A minibinder against a restriction system protein from Alphaproteobacteria

The surface that the binder covered was largely helical. A tryptophan and a tyrosine lay along one helix among basic and polar side chains, and around them were loops, more arginines and a few exposed hydrophobic residues. The target was a restriction system protein from Alphaproteobacteria, possibly a single domain of it, and the binder was a helical miniprotein of 86 residues.

Target sequence: MAIRDVQTLMLPVLREAAADEVRIGDVVERLTNNFHLTSEERSHLLPSGRQTTFANRVHWAKSYLGKAGIVELTRRAHFRITARGREVLAQPPDRIDIKYLTRFPEF

Starting binder sequence: QLSEQEGINIIEDMDPTEEFQDYIDSPGKYDVSGLSEEDLQKLASLAKILQAGEESEEETEEKKKIRLFVYALLFQALIKLLKKNQ

Predicted complex (target, then binder):
């Protein structure tokens, strides 16, 4: 299942930020629940042992969106959707991937 | 030559935390367009050294800031390289 791939997570992350400012850790928790990750998937760690693989993918998905101007940092670990992000959600692609992001000059 | 998947794998090997989100824009307008694929591999190797060596409780606040800056620089440089290959 590709659900843990950074490029499959960008659209879900954007949707979580659409209504109001969100904290990245809360987005990780919400998406973990929304995708019904198994106990094994929830606990799978990167080689460093400091972060779960899923949390890592969510953090990078947000980072890509931020670089493209689709979300913006508001305060420590918090972000919100931008006007550009709302335009993306008005006509969303099947997924937001790196190729899609290249359309934006900030990316 | 770095493929798109190899670039993505480099990013996925870095282990940022919520703190990295505060550093993602720290390079500002630093010009990464002159960095070669070899330079990116060197930066990725440095990032792994900083992450592994400093995770064993040797990391000072200064070393942590350097590590997070290197992550942000590598991220910015990888994005520019991947865009050139599109």
């Amino acid at each position: 299942m590709a659900i843990r791939d950074v490029q499959t997570l960008m659209l879900p992350v954007l949707r979580e930020a659409a209504a109001d400012e969100v904290r990245i850790g809360d987005v990780v928790e919400r998406l973990t629940n929304n995708f019904h990750l198994t106990s094994e998937e929830r606990s799978h760690l990167l080689p460093s042992g400091r972060q779960t693989t899923f949390a890592n993918r969510v953090h990078w998905a947000k980072s890509y969106l931020g670089k493209a101007g689709i979300v913006e940092l508001t305060r420590r670990a918090h972000f919100r959707i931008t006007a550009r992000g709302r335009e993306v959600l008005a006509q969303p692609p099947d997924r937001i991937d790196i190729k899609y992001l290249t359309r934006f000059p900030e990316f | 030559q770095l493929s798109e998947q190899e670039g993505i794998n480099i990013i996925e090997d870095m282990d940022p935390t919520e703190e990295f989100q505060d550093y993602i824009d720290s390079p500002g307008k630093y010009d990464v367009s002159g960095l070669s694929e070899e330079d990116l591999q060197k930066l990725a190797s440095l990032a792994k050294i900083l992450q592994a060596g400093e995770e064993s409780e040797e990391e000072t606040e200064e070393k942590k800031k350097i590590r997070l800056f290197v992550y942000a620089l590598l991220f910015q440089a990888l994005i520019k390289l991947l865009k050139k290959n599109q």

All structures and changes in binding described here came from computational prediction, and none was measured at the bench.

In the starting model, the binder's first helix lay against target Val6, Arg57, Trp60 and Ile98, and the following loop ran past target Leu46, Ser48 and Gln51. The second helix reached from target Arg23 to Ser63, while the fourth covered target Trp60, Tyr64, Lys67 and Phe107. Each variant carried an edit to the binder and was compared with the incumbent, the best design up to that point, which at first was the starting sequence.

1. P16M replaced a binder loop proline that rested against target Trp60 and made a backbone hydrogen bond to target Gln51. The variant ranked lower than the incumbent. The methionine kept Trp60 and reached target His59, but its backbone bonded to target Asn56 instead. Binder Met14 gained a backbone bond to Trp60, while binder Glu18 and Asp22 lost their salt bridges to target Arg23 and Arg76. Proline restricts the backbone, and removing it probably let the loop and the next helix settle less favorably.

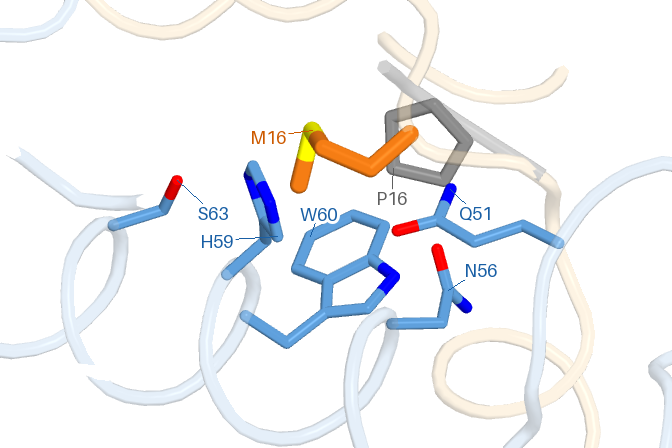
P16M is shown with target Gln51, Asn56, His59 and Trp60, with the old side chain in gray, the new one in orange and target residues in blue. Dashes in these pictures mark polar contacts in a single prediction; the text counts only contacts that most of the models share.

2. I79L altered an isoleucine in the binder's fourth helix that lay against target Tyr64, Lys67 and Phe107. The edit was predicted to weaken binding. The complex could not be modelled reliably, so the leucine's contacts were unknown. The two side chains have the same volume but branch at different carbons, which suggested that this patch was sensitive to shape as well as hydrophobicity.

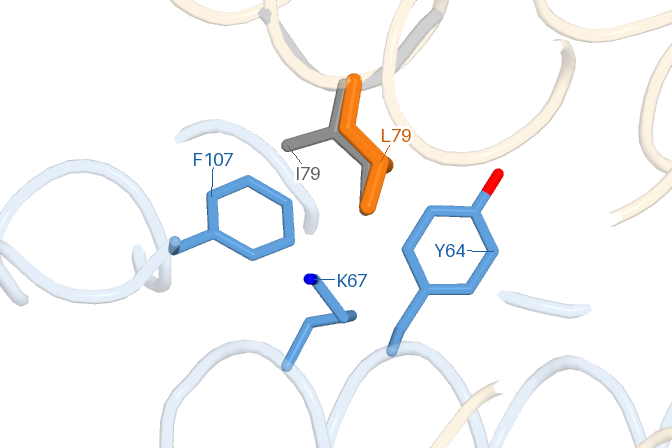
I79L is shown beside target Tyr64, Lys67 and Phe107.

3. E55L changed a glutamate in the binder's third helix that only grazed target Arg50. Predicted binding was essentially unchanged, and the incumbent stayed. The leucine settled against target Ser48. Elsewhere, binder Gln21 reached target Leu73 and binder Asp25 paired with target Lys67, while binder Asp22 lost its salt bridge to target Arg76. Position 55 seemed peripheral enough to accept either a charged or a nonpolar side chain.

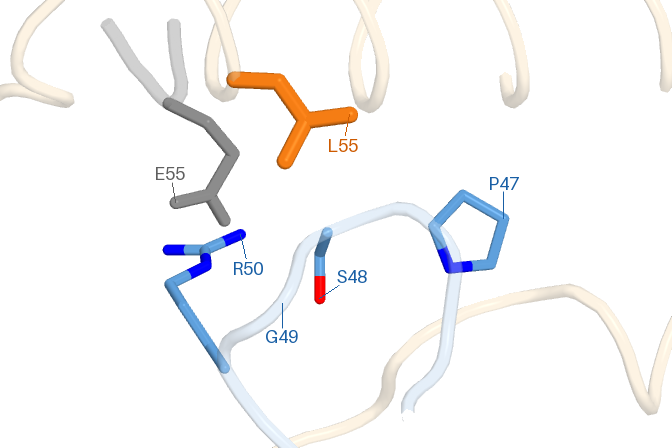
E55L is shown with the target loop from Pro47 to Arg50.

4. E18G removed the side chain of a glutamate in the binder's second helix. That residue had formed a salt bridge with target Arg23, hydrogen-bonded to the backbone of target Gly25, and touched target Ile24 and Ala77. The predicted effect was strongly negative, and no dependable binding arrangement emerged. Glycine offers neither a carboxylate nor a side chain to pack, and it favors helices poorly, so it may have cost both an anchor and some local structure.

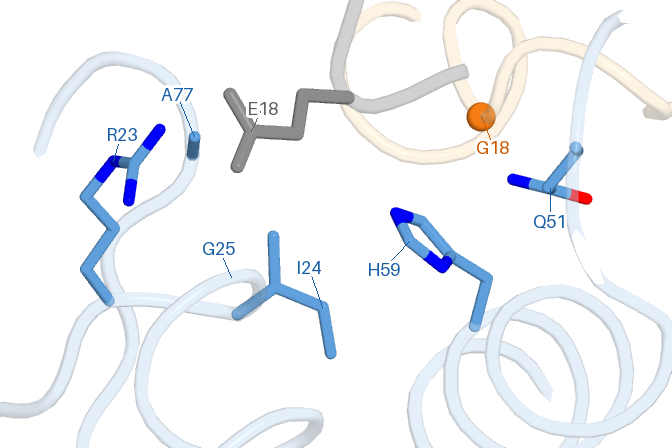
E18G, overlaid on the earlier design's pose, is shown with target Arg23, Ile24, Gly25 and Ala77.

5. I79F put an aromatic ring in place of the binder isoleucine that met target Tyr64, Lys67 and Phe107. This variant scored far below the incumbent, and its position on the target was uncertain. Two aromatic neighbors might seem to invite another, but stacking requires room and a suitable angle. The rigid ring presumably could not reproduce the fit of the compact isoleucine.

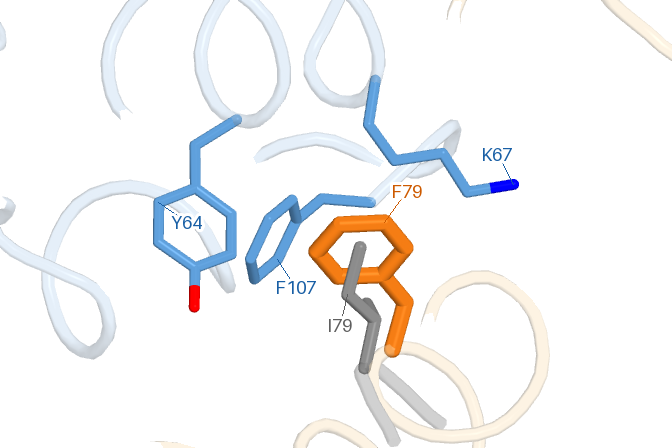
I79F is shown among target Tyr64, Lys67 and Phe107.

6. E18K reversed the charge of the binder glutamate that paired with target Arg23 and bonded to the backbone of target Gly25. Predicted binding was much weaker, with no trustworthy model of the complex. Lysine suits a helix well, but it would bring a positive charge up to an arginine and cannot accept a hydrogen bond from a backbone amide. Since glycine had also fared badly, the simplest inference was that the site needed the carboxylate.

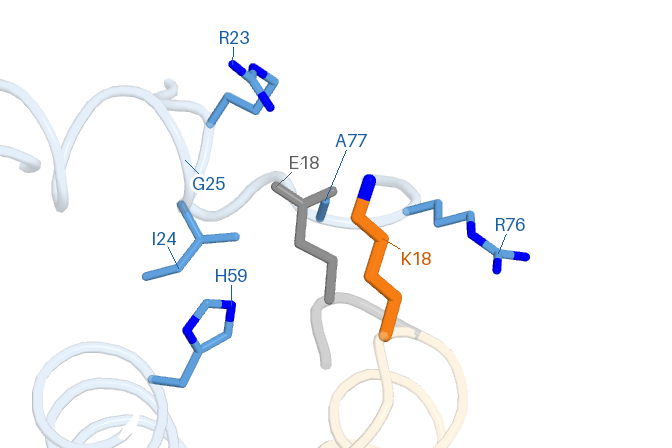
E18K is shown near target Arg23, Ile24, Gly25 and Ala77.

7. I79M substituted an unbranched, flexible side chain for the binder isoleucine facing target Tyr64, Lys67 and Phe107. It ranked much lower, and the prediction did not settle on a credible complex. Methionine often adapts to irregular hydrophobic surfaces, but it is longer and gives up more freedom when it packs. As with leucine and phenylalanine, nonpolar character alone was apparently insufficient.

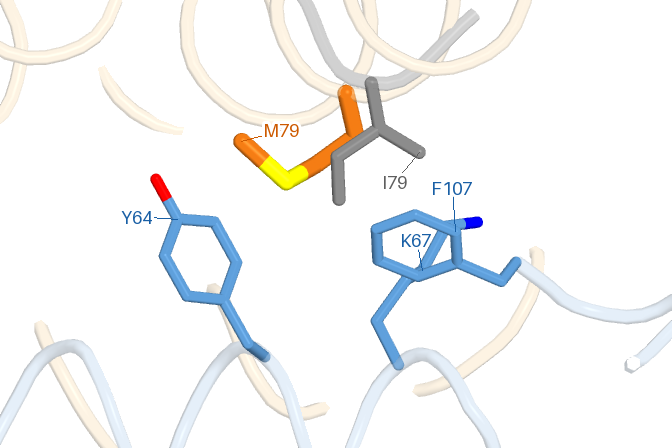
I79M is shown against target Tyr64, Lys67 and Phe107.

8. Q21L exchanged a glutamine in the binder's second helix that touched target His59 and hydrogen-bonded to target Lys62 and Ser63. The edit was predicted to weaken binding greatly. The docking was too uncertain to assign new contacts. Leucine is similar in size but has no amide, so it would probably cover the lysine and serine without satisfying their polar groups.

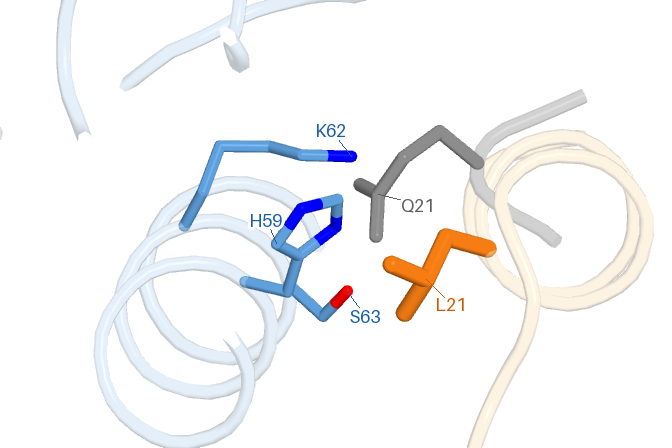
Q21L is shown with target His59, Lys62 and Ser63.

9. F75Y added a hydroxyl to a phenylalanine in the binder's fourth helix that nestled against target Trp60, Ser63 and Tyr64. The predicted effect was large and negative, and the binder could not be placed with any assurance. The edit looks conservative, but a hydroxyl at the tip of an enclosed ring needs both space and a hydrogen-bonding partner. This site may have lacked one or both.

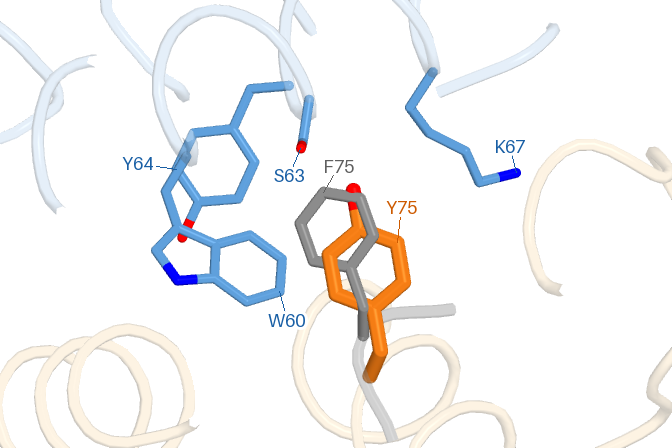
F75Y is shown beside target Trp60, Ser63, Tyr64 and Lys67.

10. I79P introduced proline into the binder's fourth helix, where isoleucine contacted target Tyr64, Lys67 and Phe107. The variant scored below the incumbent and gave no reliable complex. Proline lacks the amide hydrogen needed for regular helical bonding and would not reproduce the isoleucine's surface. Why it cost less than phenylalanine or methionine was unexplained.

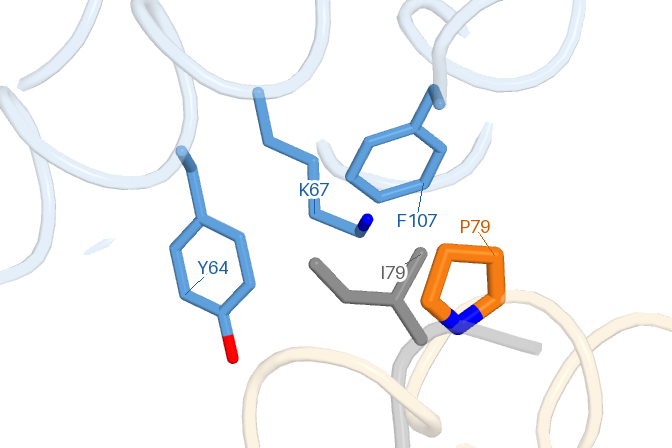
I79P is shown next to target Tyr64, Lys67 and Phe107.

11. M14I changed a binder loop methionine that leaned on target Trp60 and made a backbone hydrogen bond to target Asn56. Predicted binding was much stronger, and this variant became the incumbent. The isoleucine kept both interactions and added a backbone bond to Trp60, while binder Ile11 lost its own. Binder Ile8, Asp13 and Pro16 gained contacts with target Gln7, Pro47 and His59, respectively. Binder Asp15 gave up its hydrogen bond to target Ser48, and binder Asp22 its salt bridge to target Arg76. A side chain branched close to the backbone restricts the chain, and it plausibly held the loop in a better shape around the tryptophan. The new backbone bond was unlikely to be the whole explanation, since it had also appeared with P16M.

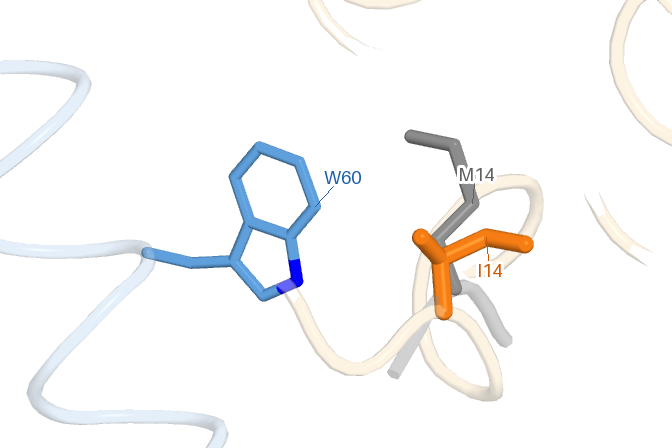
M14I is shown against target Trp60.

12. E4D, made on the design carrying M14I, shortened a glutamate in the binder's first helix that touched target Ile98. The edit was predicted to strengthen binding, so the incumbent became M14I+E4D. The aspartate still met Ile98, and binder Ile8 now touched it too, although binder Gln86 lost contact with target Lys99. With the charge unchanged, the shorter side chain may have left room for the two isoleucines to come together.

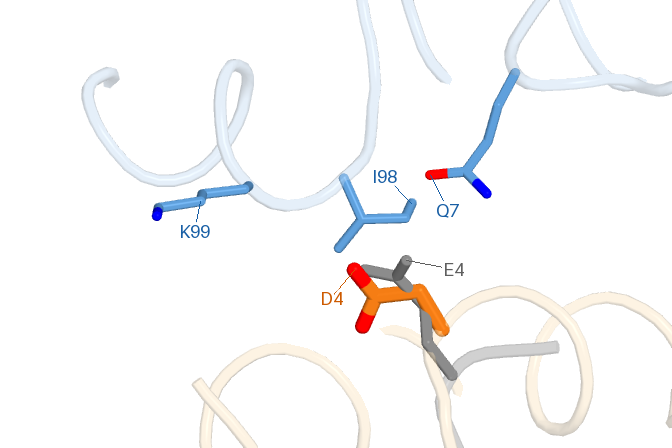
E4D is shown with target Gln7, Ile98 and Lys99.

13. D13V replaced a binder loop aspartate that sat against target Pro47. The variant ranked far lower than M14I+E4D. The valine made no consistent contact with the target. Binder Ile11 gained interactions with target Asn56, Arg57 and Trp60, but binder Asp4 lost target Ile98, and binder Ile8 lost target Val6 and Gln7. These shifts suggested that the first helix had moved. Aspartate readily adopts turn conformations that valine disfavors, so its role may have been to shape the loop.

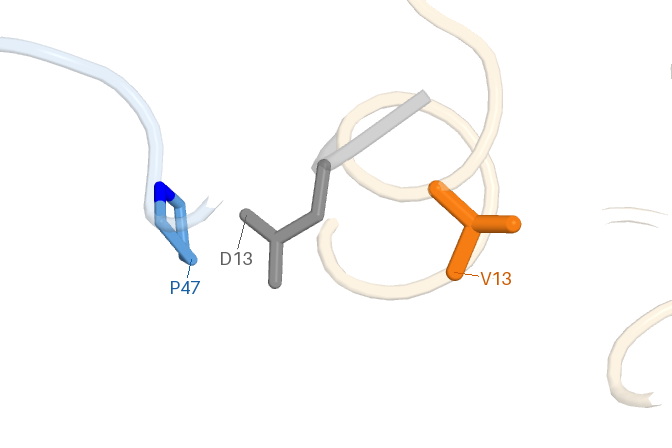
D13V is shown near target Pro47.

14. E12H edited a glutamate in the binder's first helix that held target Arg57 through a salt bridge and a backbone hydrogen bond. It scored well below the incumbent, by a large margin. The histidine merely brushed target Val6, Leu46, Asn56 and Arg57. Binder Asp15, Gln21 and Asp22 picked up contacts, but binder Ile8, Ile24 and Asp25 lost theirs with target Ile98, Ser63 and Lys67, respectively. A mostly neutral imidazole cannot replace a carboxylate opposite arginine, and losing that pair probably disturbed the wider interface.

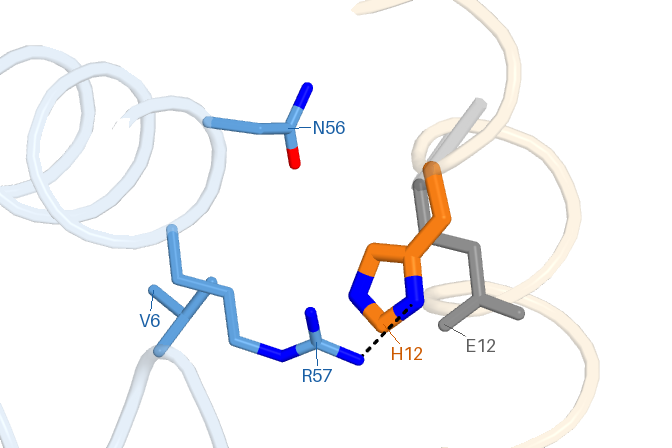
E12H is shown with target Val6, Asn56 and Arg57.

15. I79Y placed a tyrosine at binder position 79, where the incumbent's isoleucine now touched target Lys67 and Phe107. Predicted binding was far weaker, and no convincing arrangement of the two proteins was found. The result echoed that of phenylalanine, suggesting that a ring fitted poorly here with or without a hydroxyl.

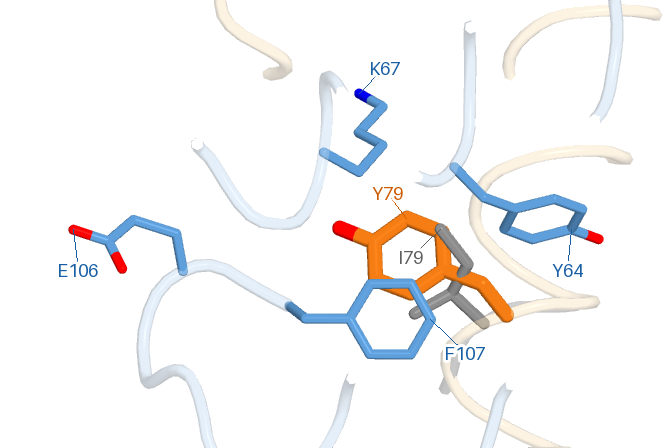
I79Y is shown with target Tyr64, Lys67, Glu106 and Phe107.

16. I8K put a charged side chain in the binder's first helix, replacing an isoleucine that contacted target Val6, Gln7 and Ile98. The predicted effect was sharply negative. The lysine kept only a glancing contact with Gln7, and binder Asp4 also lost Ile98, while binder Gln86 came against target Ile98 and Lys99. The isoleucine had probably tied this helix to a small hydrophobic patch, where a charge would be costly to bury.

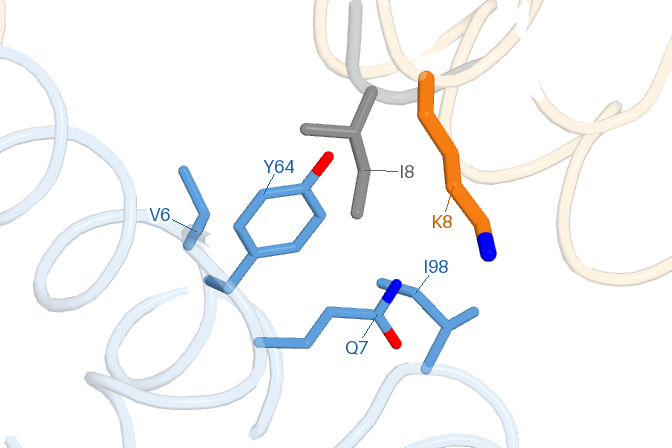
I8K is shown beside target Val6, Gln7 and Ile98.

17. I79M was tested again, now on M14I+E4D, in which the binder isoleucine lay against target Lys67 and Phe107. The variant ranked much lower. This time contacts could be assigned: the methionine kept Phe107 and touched target Tyr64, but no longer met Lys67. That exchange did not readily explain so large a drop, though it was consistent with a site that preferred the particular shape of isoleucine in both backgrounds.

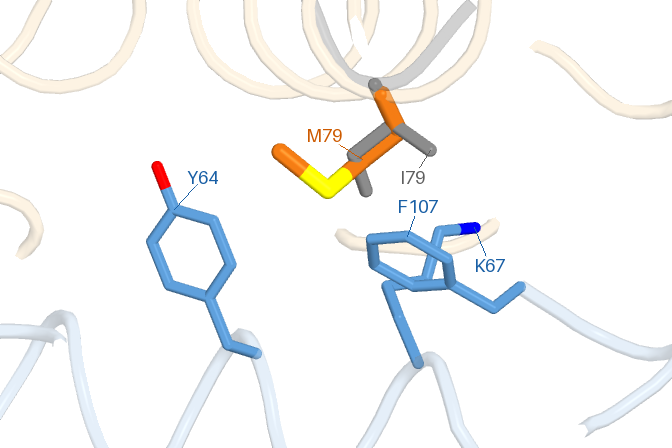
I79M in the M14I+E4D background is shown with target Tyr64, Lys67 and Phe107.

The best design overall was M14I+E4D. It ranked far higher than the starting binder, and its interface was predicted with confidence.

Final binder sequence: QLSDQEGINIIEDIDPTEEFQDYIDSPGKYDVSGLSEEDLQKLASLAKILQAGEESEEETEEKKKIRLFVYALLFQALIKLLKKNQ

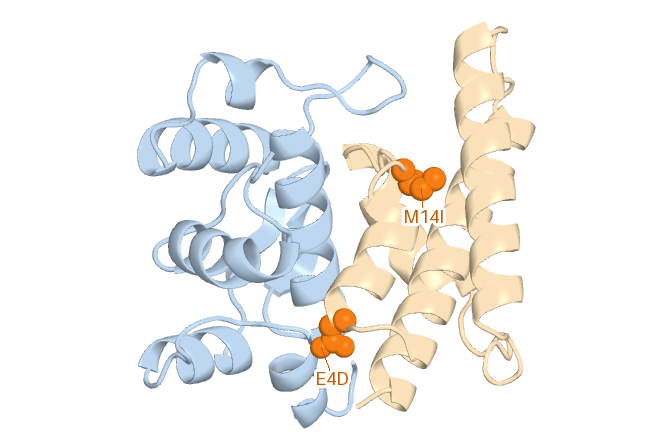
The whole final complex is shown with the target in pale blue, the binder in pale orange and the side chains changed by E4D and M14I as orange spheres.

The predictions favored a binder that surrounded target Trp60 with closely fitted nonpolar side chains. Binder Ile11, Ile14, Pro16, Phe20 and Phe75 all touched it, although positions 11 and 20 were never varied. Isoleucine was preferred to methionine at 14, proline to methionine at 16, and phenylalanine to tyrosine at 75. Nearby, target Lys67 and Phe107 were best served by isoleucine at binder position 79, while target Val6, Gln7 and Ile98 favored isoleucine at 8, with a short aspartate at 4.

Around that center, the predictions favored matched polar groups: binder Glu12 opposite target Arg57, binder Glu18 opposite target Arg23, and binder Gln21 bonding to target Lys62 and Ser63. Aspartate was preferred to valine at binder position 13, while position 55 tolerated either glutamate or leucine. The changes to avoid were removing the acids that faced those arginines, making positions 13 or 21 hydrophobic, putting lysine at 8, and assuming that similar hydrophobic side chains were interchangeable at 75 or 79.